Nanobody substitutions against a Chloroflexota SH3 domain-containing protein

The target was an SH3 domain-containing protein from Chloroflexota, and the sequence used may represent one domain of it. Its site combined tryptophan-rich strands with surrounding loops bearing polar and charged side chains.

Target sequence: MHYRVVADHVRSHDNTICFERGESIRVEQPDARYPGWWWCTDRRGRSGRVHESYFEEEDYRFVAREDYDARELTVCAGEVVEALDVRGDWALCRNSARETGWVPLAKLAPVASC

Starting nanobody (VHH) sequence: QVQLQESGGGLVQPGGSLRLSCTASESSSGLSAMGWYRQISGKERELVARIFTGDGRTDYSDSVKGRFTITRDNTKNTVYLQMNSLKRGDTAVYYCNAEKWTLAGDIDIWGQGTQVTVSS

Predicted complex (target, then binder):
């Protein structure tokens, strides 16, 4: 799915929680405002928000179902990006330089593929 | 890169009214909350009023409840603080604040501040 960026987005952090499929993560508490998001901590001690679809409970532990990086993507209005995934009003996007990161869905509008 | 533009401060007599405004350069739907804090000379900055962008819930400090009202205009990315029945103790620098929800945590954005002086 392709989206046109309708408002600039600037990456807010450089050192974000990230993990690979199969890693143990610490799942702490659900976000008070945005359902489906949880405050988590990776094995390096970085904390951040992870959508619950990225992890599962296994034997009193939480393990990653997929690779995840909370890195956001800096994009400019008018730019076209490919949405690789959509979770909880955020889209994981890829730009024309093949960089990936999260963009708020409110800053995107669908584009017909031709 | 959200920027906040404040206006509406000034000098007013006790019992008078002022209206502060604060406009965000980014859509307020991308922010989790907007509001005002104030710094009374010699004291720490304190919450005055805050409105949450999701459900529209408001928080007020006890010292301003019933006198101050915060409202939001989503079409202009603007919040307003109506300050009625002003007292000399309300004299402070008032700072607009916006809170941005991000995947790595919340970010606070601050305005430059506007002086409100209540004096006869």
């Amino acid at each position: 799915m392709h989206y046109r960026v309708v408002a600039d987005h600037v990456r807010s952090h450089d050192n974000t929680i990230c993990f690979e499929r199969g890693e143990s993560i610490r799942v702490e508490q659900p976000d008070a405002r945005y359902p489906g998001w949880w405050w988590c901590t990776d094995r390096r001690g970085r904390s951040g928000r992870v959508h619950e679809s990225y992890f599962e409970e296994e034997d009193y532990r939480f393990v990653a179902r997929e690779d995840y990086d909370a890195r956001e993507l800096t994009v400019c209005a008018g730019e076209v990006v490919e949405a690789l995934d959509v979770r909880g009003d955020w889209a994981l996007c890829r730009n024309s330089a093949r960089e990936t990161g999260w963009v708020p869905l409110a800053k995107l509008a669908p584009v017909a593929s031709c | 890169q959200v920027q906040l533009q404040e206006s509406g401060g000034g000098l007013v007599q006790p019992g008078g009214s002022l209206r502060l405004s604060c406009t965000a350069s980014e859509s307020s739907s991308g922010l989790s909350a907007m509001g005002w804090y104030r710094q009374i000379s010699g004291k720490e900055r304190e919450l005055v009023a805050r409105i949450f962008t999701g459900d529209g819930r408001t928080d007020y400090s006890d010292s301003v409840k019933g006198r101050f009202t915060i409202t939001r205009d989503n079409t202009k990315n603007t919040v307003y603080l109506q300050m009625n029945s002003l007292k000399r103790g309300d004299t402070a620098v008032y700072y607009c604040n916006a809170e941005k929800w991000t995947l790595a945590g919340d970010i606070d954005i601050w305005g430059q501040g506007t002086q409100v002086t209540v004096s006869s």

Every structure and binding outcome described here came from computation rather than experiment. Residues are numbered sequentially along each chain, not by an antibody scheme.

The starting binder engaged the target mainly through CDR3, its third binding loop. Binder Leu103 sat among target Trp37, Ala70, Trp90 and Trp102, while binder Trp101 lay against target Asp31, Tyr34, Trp37, Arg49 and Trp90. Target Arg49 formed hydrogen bonds with the backbone of binder Thr102 and Leu103, and a salt bridge with binder Asp106. In CDR1, Glu26 paired with target Lys107. Each variant was compared with the working design, meaning the best design up to that point.

Variant 1. For D55S with L103K, predicted binding to the target was much lower, and neither substitution was kept. Asp55 in CDR2 had made no consistent contact, whereas Leu103 had occupied the target's tryptophan cluster. The variant could not be placed reliably on the target. The cost of burying a charged lysine among aromatic rings was a likely cause, although the two substitutions were not tested separately.

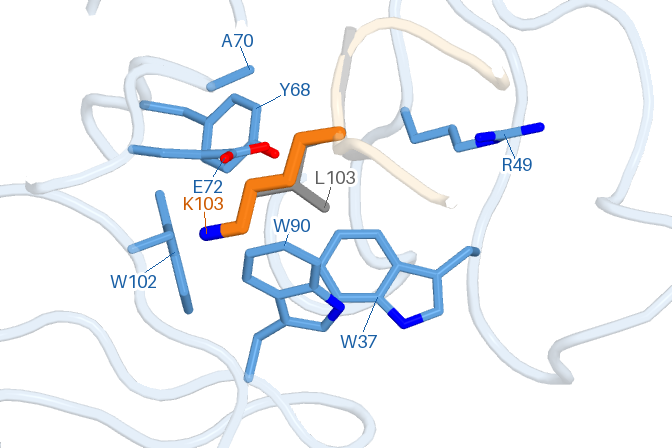
L103K overlaid on the earlier pose near target Trp37, Trp90 and Trp102, with the old side chain gray, the new one orange and target residues blue. Here and below, any dashes link polar atoms that lie close in one sampled model; a bond that most other predictions lack is treated as absent in the text.

Variant 2. The thing to know about G30N is that it left the predicted interaction about the same. Gly30 in CDR1 had no regular partner, and asparagine only grazed target His9, Pro104 and Lys107. Binder Ile107 also settled against target Ser12, but these additions brought no clear benefit, and the starting sequence remained the working design.

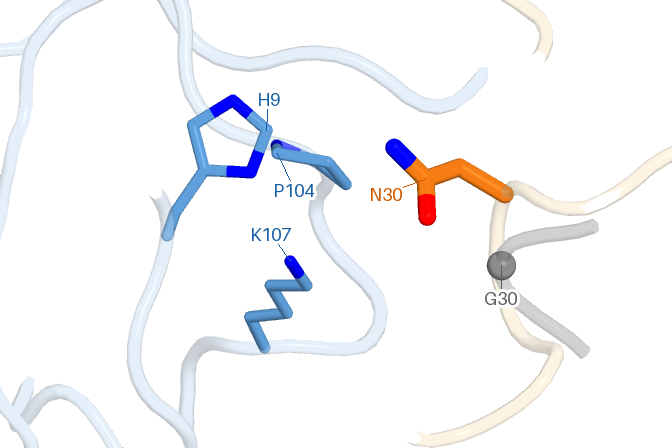
G30N beside target His9, Pro104 and Lys107.

Variant 3. When the binder acquired I107P, the complex was predicted to be less stable. Ile107 in CDR3 had only brushed target Ser12 and His13, and the variant gave no dependable binding arrangement, so contacts explained little. Proline restricts the backbone and lacks an amide hydrogen, which may have disturbed the shape of the loop. Isoleucine was retained.

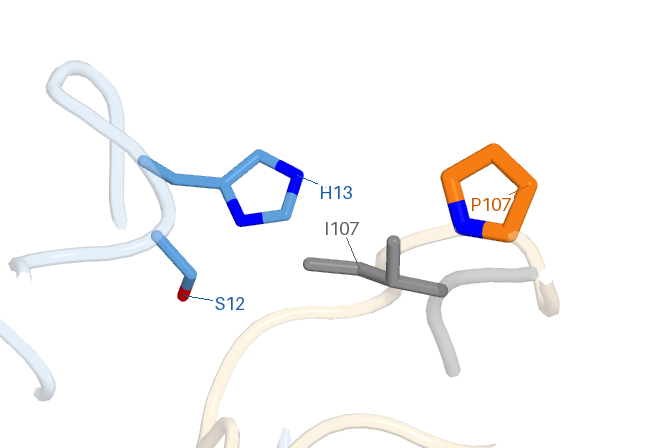
I107P beside target Ser12 and His13.

Variant 4. Together, T102K and D106Y were predicted to leave the binder far less able to bind, and both were dropped. In CDR3, Thr102 had rested on target Ser12 and hydrogen-bonded through its backbone to target Arg49, the salt-bridge partner of Asp106. The new complex was too uncertain to read contacts from. Removing an acid and adding a positive charge near that arginine was plausibly unfavorable, though the bulk of either new side chain could also have mattered.

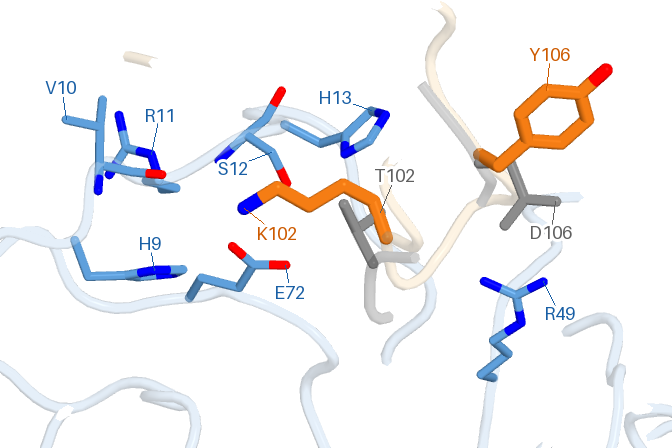
T102K and D106Y overlaid on the earlier pose near target Ser12, His13, Arg49 and Glu72.

Variant 5. For E26Q with A104R, computed binding was much lower, and the working design stood. Glutamine lacked the charge with which Glu26 had paired with target Lys107, and arginine put a long side chain where the small CDR3 residue Ala104 had met target His13. With no trustworthy placement of the variant, lost charge pairing and crowding both remained possible explanations.

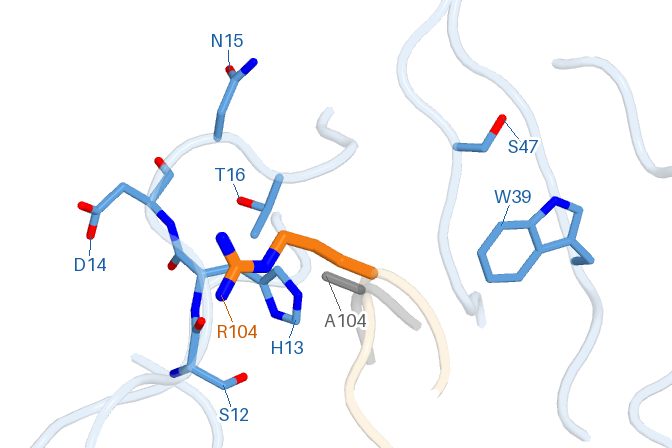
A104R overlaid on the earlier pose near target His13, Thr16, Trp39 and Ser47.

Variant 6. The main point about T102V with L103K is that the pair greatly weakened the predicted interaction. Valine kept the branched shape of Thr102, which had lain on target Ser12, but lacked its hydroxyl. Lysine again replaced the leucine in the tryptophan cluster, and again no reliable complex emerged. Sharing this result with variant 1 made Lys103 the main suspect, without isolating it. Neither substitution was kept.

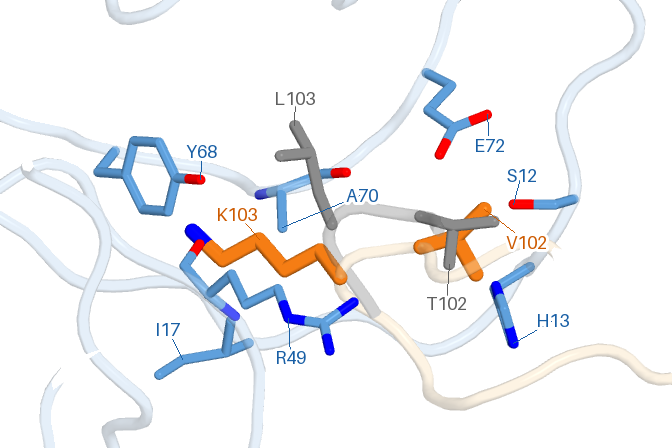
L103K and T102V overlaid on the earlier pose near target Ser12, Arg49, Ala70 and Glu72.

Variant 7. Once the binder acquired S32N and T102G, the modelled complex was more stable, and this became the working design. Ser32 in CDR1 had lightly touched target Arg33 and Tyr34, while Asn32 had no lasting contact. Gly102 gave up threonine's packing on target Ser12 but kept the backbone hydrogen bond to target Arg49. Nearby, binder Trp101, Leu103 and Ala104 gained packing against target Arg33, Arg49 and Thr16, respectively. Target Lys107 lost its salt bridge with binder Glu26 but also its closeness to the like-charged binder Lys100, and binder Trp101 lost a hydrogen bond to target Asp31. Glycine may have let CDR3 settle more closely, but neither substitution could be credited alone.

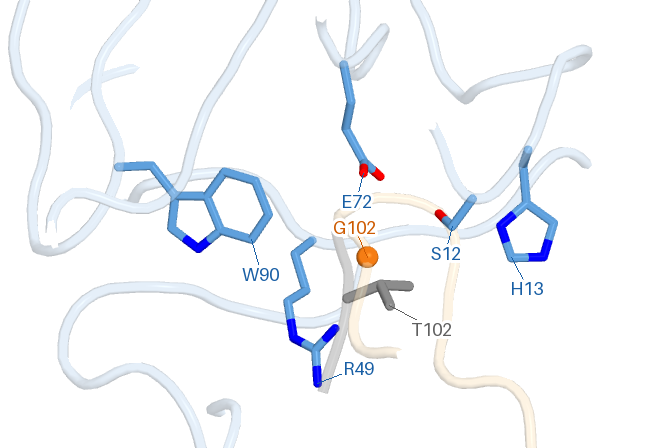
T102G among target Ser12, His13, Arg49, Glu72 and Trp90.

Variant 8. The combination of S28D and L103V was expected to leave the binder much less able to bind, and was discarded. Ser28 in CDR1 had no stable contact. Leu103 had filled the tryptophan cluster while its backbone hydrogen-bonded to target Arg49 and Glu72. No convincing arrangement was found for the variant. Valine is hydrophobic but shorter, and branches closer to the backbone, so it may have filled the pocket poorly. An effect of the new acid at position 28 could not be excluded.

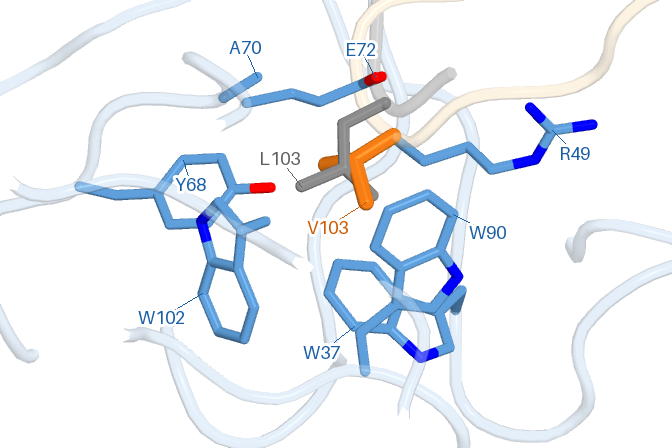
L103V among target Trp37, Arg49, Ala70, Trp90 and Trp102.

Variant 9. For A104G, predicted binding was about steady, and the working design did not change. Ala104 had packed against target His13 and Thr16, whereas glycine made only glancing contact with these and with target Ser12, Trp39, Gly48 and Glu72. The methyl group apparently contributed little, or extra backbone freedom offset its loss.

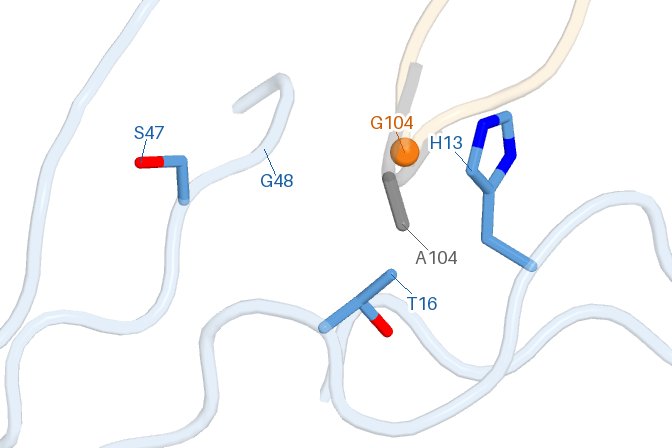
A104G beside target His13, Thr16, Ser47 and Gly48.

Variant 10. The thing to know about N32D with L103F is that the pair sharply weakened the computed interaction. Binder Asn32 had no regular partner, while Leu103 had been closely surrounded by the target's tryptophans, Arg49 and Ala70. The variant's position on the target was unresolved. Phenylalanine can suit aromatic surroundings, but its rigid ring may have been too large here, and the accompanying charge change left the cause uncertain. The pair was not carried forward.

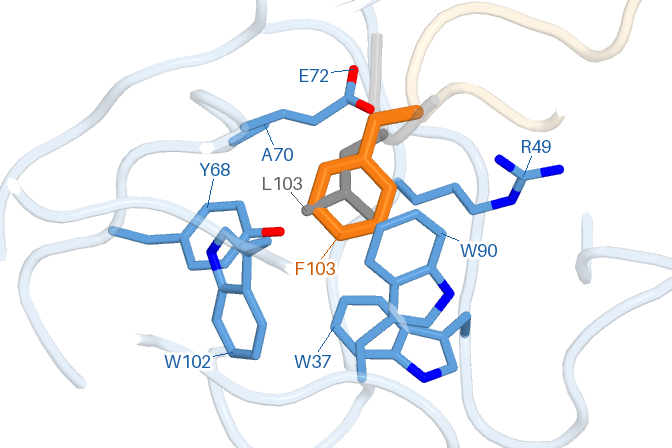
L103F among target Trp37, Arg49, Ala70, Trp90 and Trp102.

Variant 11. With S28K and A104G in the binder, the complex was predicted to be more stable, and both entered the working design. Lys28 reached target Cys76, where serine had made no consistent contact, and the backbone of binder Gly30 gained a hydrogen bond to target Lys107. Gly104 again exchanged packing on target His13 and Thr16 for light contacts. Because A104G alone had made little difference in the same background, the gain probably depended on Lys28, by itself or together with the glycine.

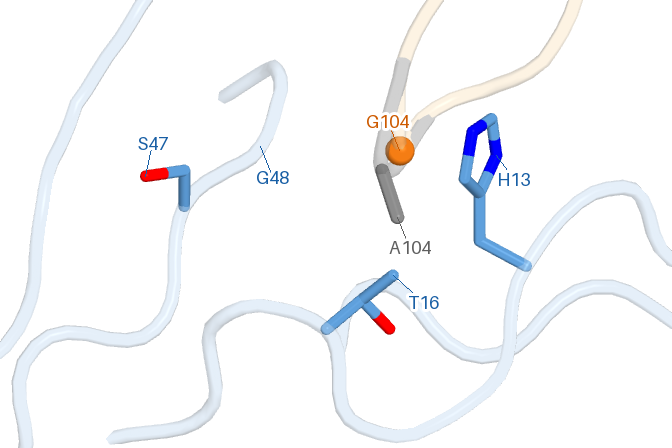
A104G with target His13, Thr16, Ser47 and Gly48.

Variant 12. G30K with G105F was predicted to leave the binder far less able to bind, so both glycines stayed. The backbone of Gly30 had bonded to target Lys107, and Gly105 in CDR3 had skimmed target Ser12, His13, Trp39 and Arg49. The variant could not be positioned with confidence. Lysine may have been repelled by target Lys107, phenylalanine may have lacked room, or either loop may have needed the flexibility of glycine.

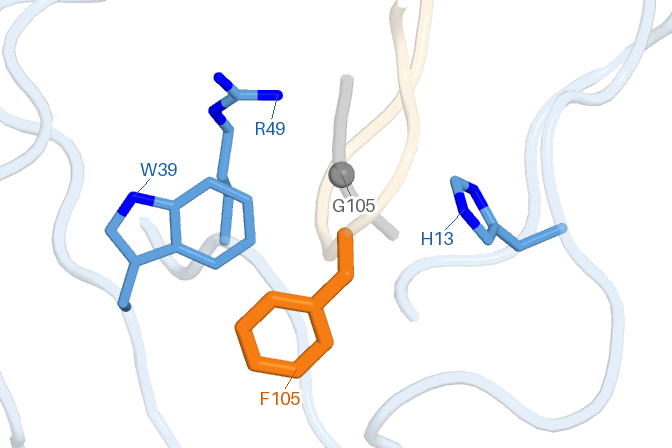
G105F overlaid on the earlier pose near target His13, Trp39 and Arg49.

Variant 13. For N32D, predicted binding was higher, and the substitution joined the working design. Asn32 had by now come into faint contact with target Lys107, and the similarly sized aspartate formed a salt bridge with it. This charge pair apparently outweighed the loss of binder Gly30's hydrogen bond to the same lysine and of binder Asp106's packing on target Arg33. The result also pointed to L103F as the problem in variant 10, although the background had since changed.

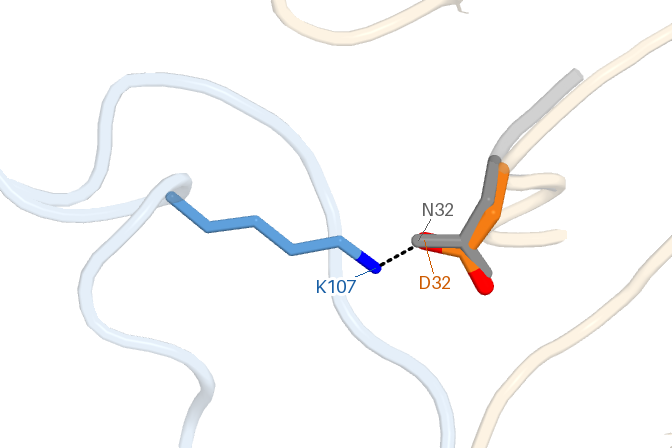
N32D beside target Lys107.

Variant 14. The main point about G54I is that it strengthened the modelled interaction, and it was carried forward. Gly54 in CDR2 had no persistent contact, whereas isoleucine lay against target Lys107. A lysine has a hydrocarbon stretch beneath its charged tip, so it can accept a nonpolar neighbor as well as an acidic partner. That added packing was the likely source of the gain.

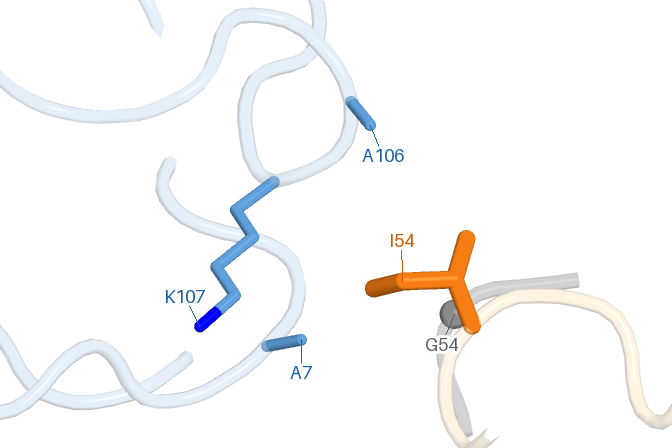
G54I beside target Ala7, Ala106 and Lys107.

Variant 15. When the binder acquired G104R, the complex was expected to be less stable, and glycine was retained. Where Gly104 had made only light contacts, arginine packed against target His13 and Thr16 and hydrogen-bonded to the backbone of target Asn15 and Ser47. These added contacts did not explain the decline. Confining a long, charged side chain and partly removing it from water may have cost more than they returned.

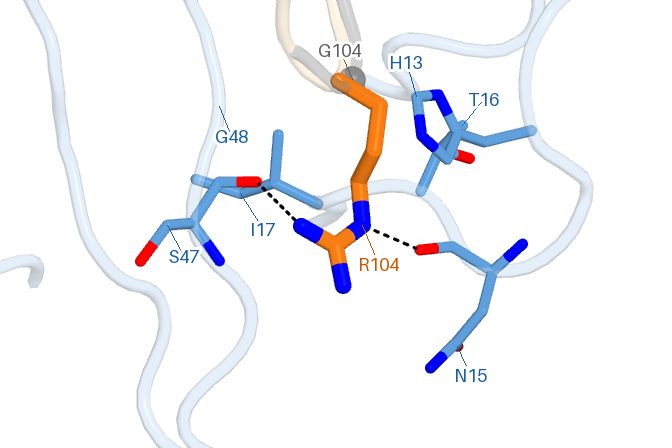
G104R among target His13, Asn15, Thr16 and Ser47.

Variant 16. The G104T variant was predicted to leave the binder about as able to bind as before, and was not adopted. Threonine replaced glycine's light contacts with packing on target His13 and Thr16, much like the original alanine. Since alanine and threonine each fared like glycine while arginine fared worse, the position appeared to tolerate small neutral residues without rewarding extra contact.

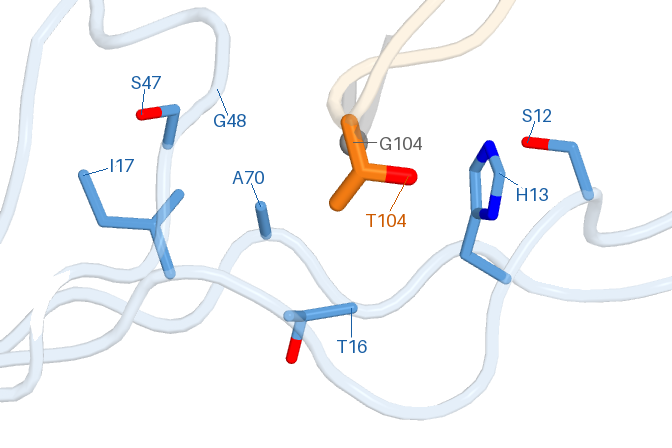
G104T among target Ser12, His13, Thr16 and Ser47.

The best design overall was variant 14, which differed from the start by S28K, S32D, G54I, T102G and A104G. Its predicted binding was far better than that of the starting nanobody, and its interface was modelled with confidence.

Final sequence: QVQLQESGGGLVQPGGSLRLSCTASESKSGLDAMGWYRQISGKERELVARIFTIDGRTDYSDSVKGRFTITRDNTKNTVYLQMNSLKRGDTAVYYCNAEKWGLGGDIDIWGQGTQVTVSS

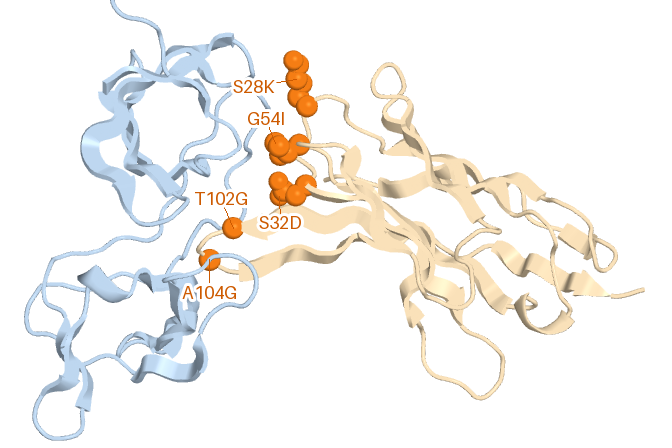
The whole final complex, with the target pale blue, the binder pale orange and the side chains that differ from the start as orange spheres.

The predictions favored a binder centered on Leu103, with its side chain among target Trp37, Arg49, Ala70, Trp90 and Trp102 and its backbone bonded to target Arg49 and Glu72. Small residues flanked it: Gly102, whose backbone also bonded to target Arg49, a small neutral residue at 104, and Gly105. Binder Lys100, Trp101 and Ile107 extended the packing to target Val10, Arg33 and the Ser12–His13 pair, respectively.

Around this center, the predictions favored acids facing the target's basic residues. Binder Asp106 paired with target Arg33 and Arg49, binder Glu99 with target Arg33, and binder Asp32 with target Lys107. They also favored a nonpolar isoleucine at binder position 54 against that lysine, and lysine at 28, which lay against target Asp8 in the final complex. They disfavored proline at binder position 107 and arginine at 104. Replacing Leu103 or Asp106, or putting bulky residues at 102 or 105, also appeared best avoided, though those changes were tested only alongside other substitutions.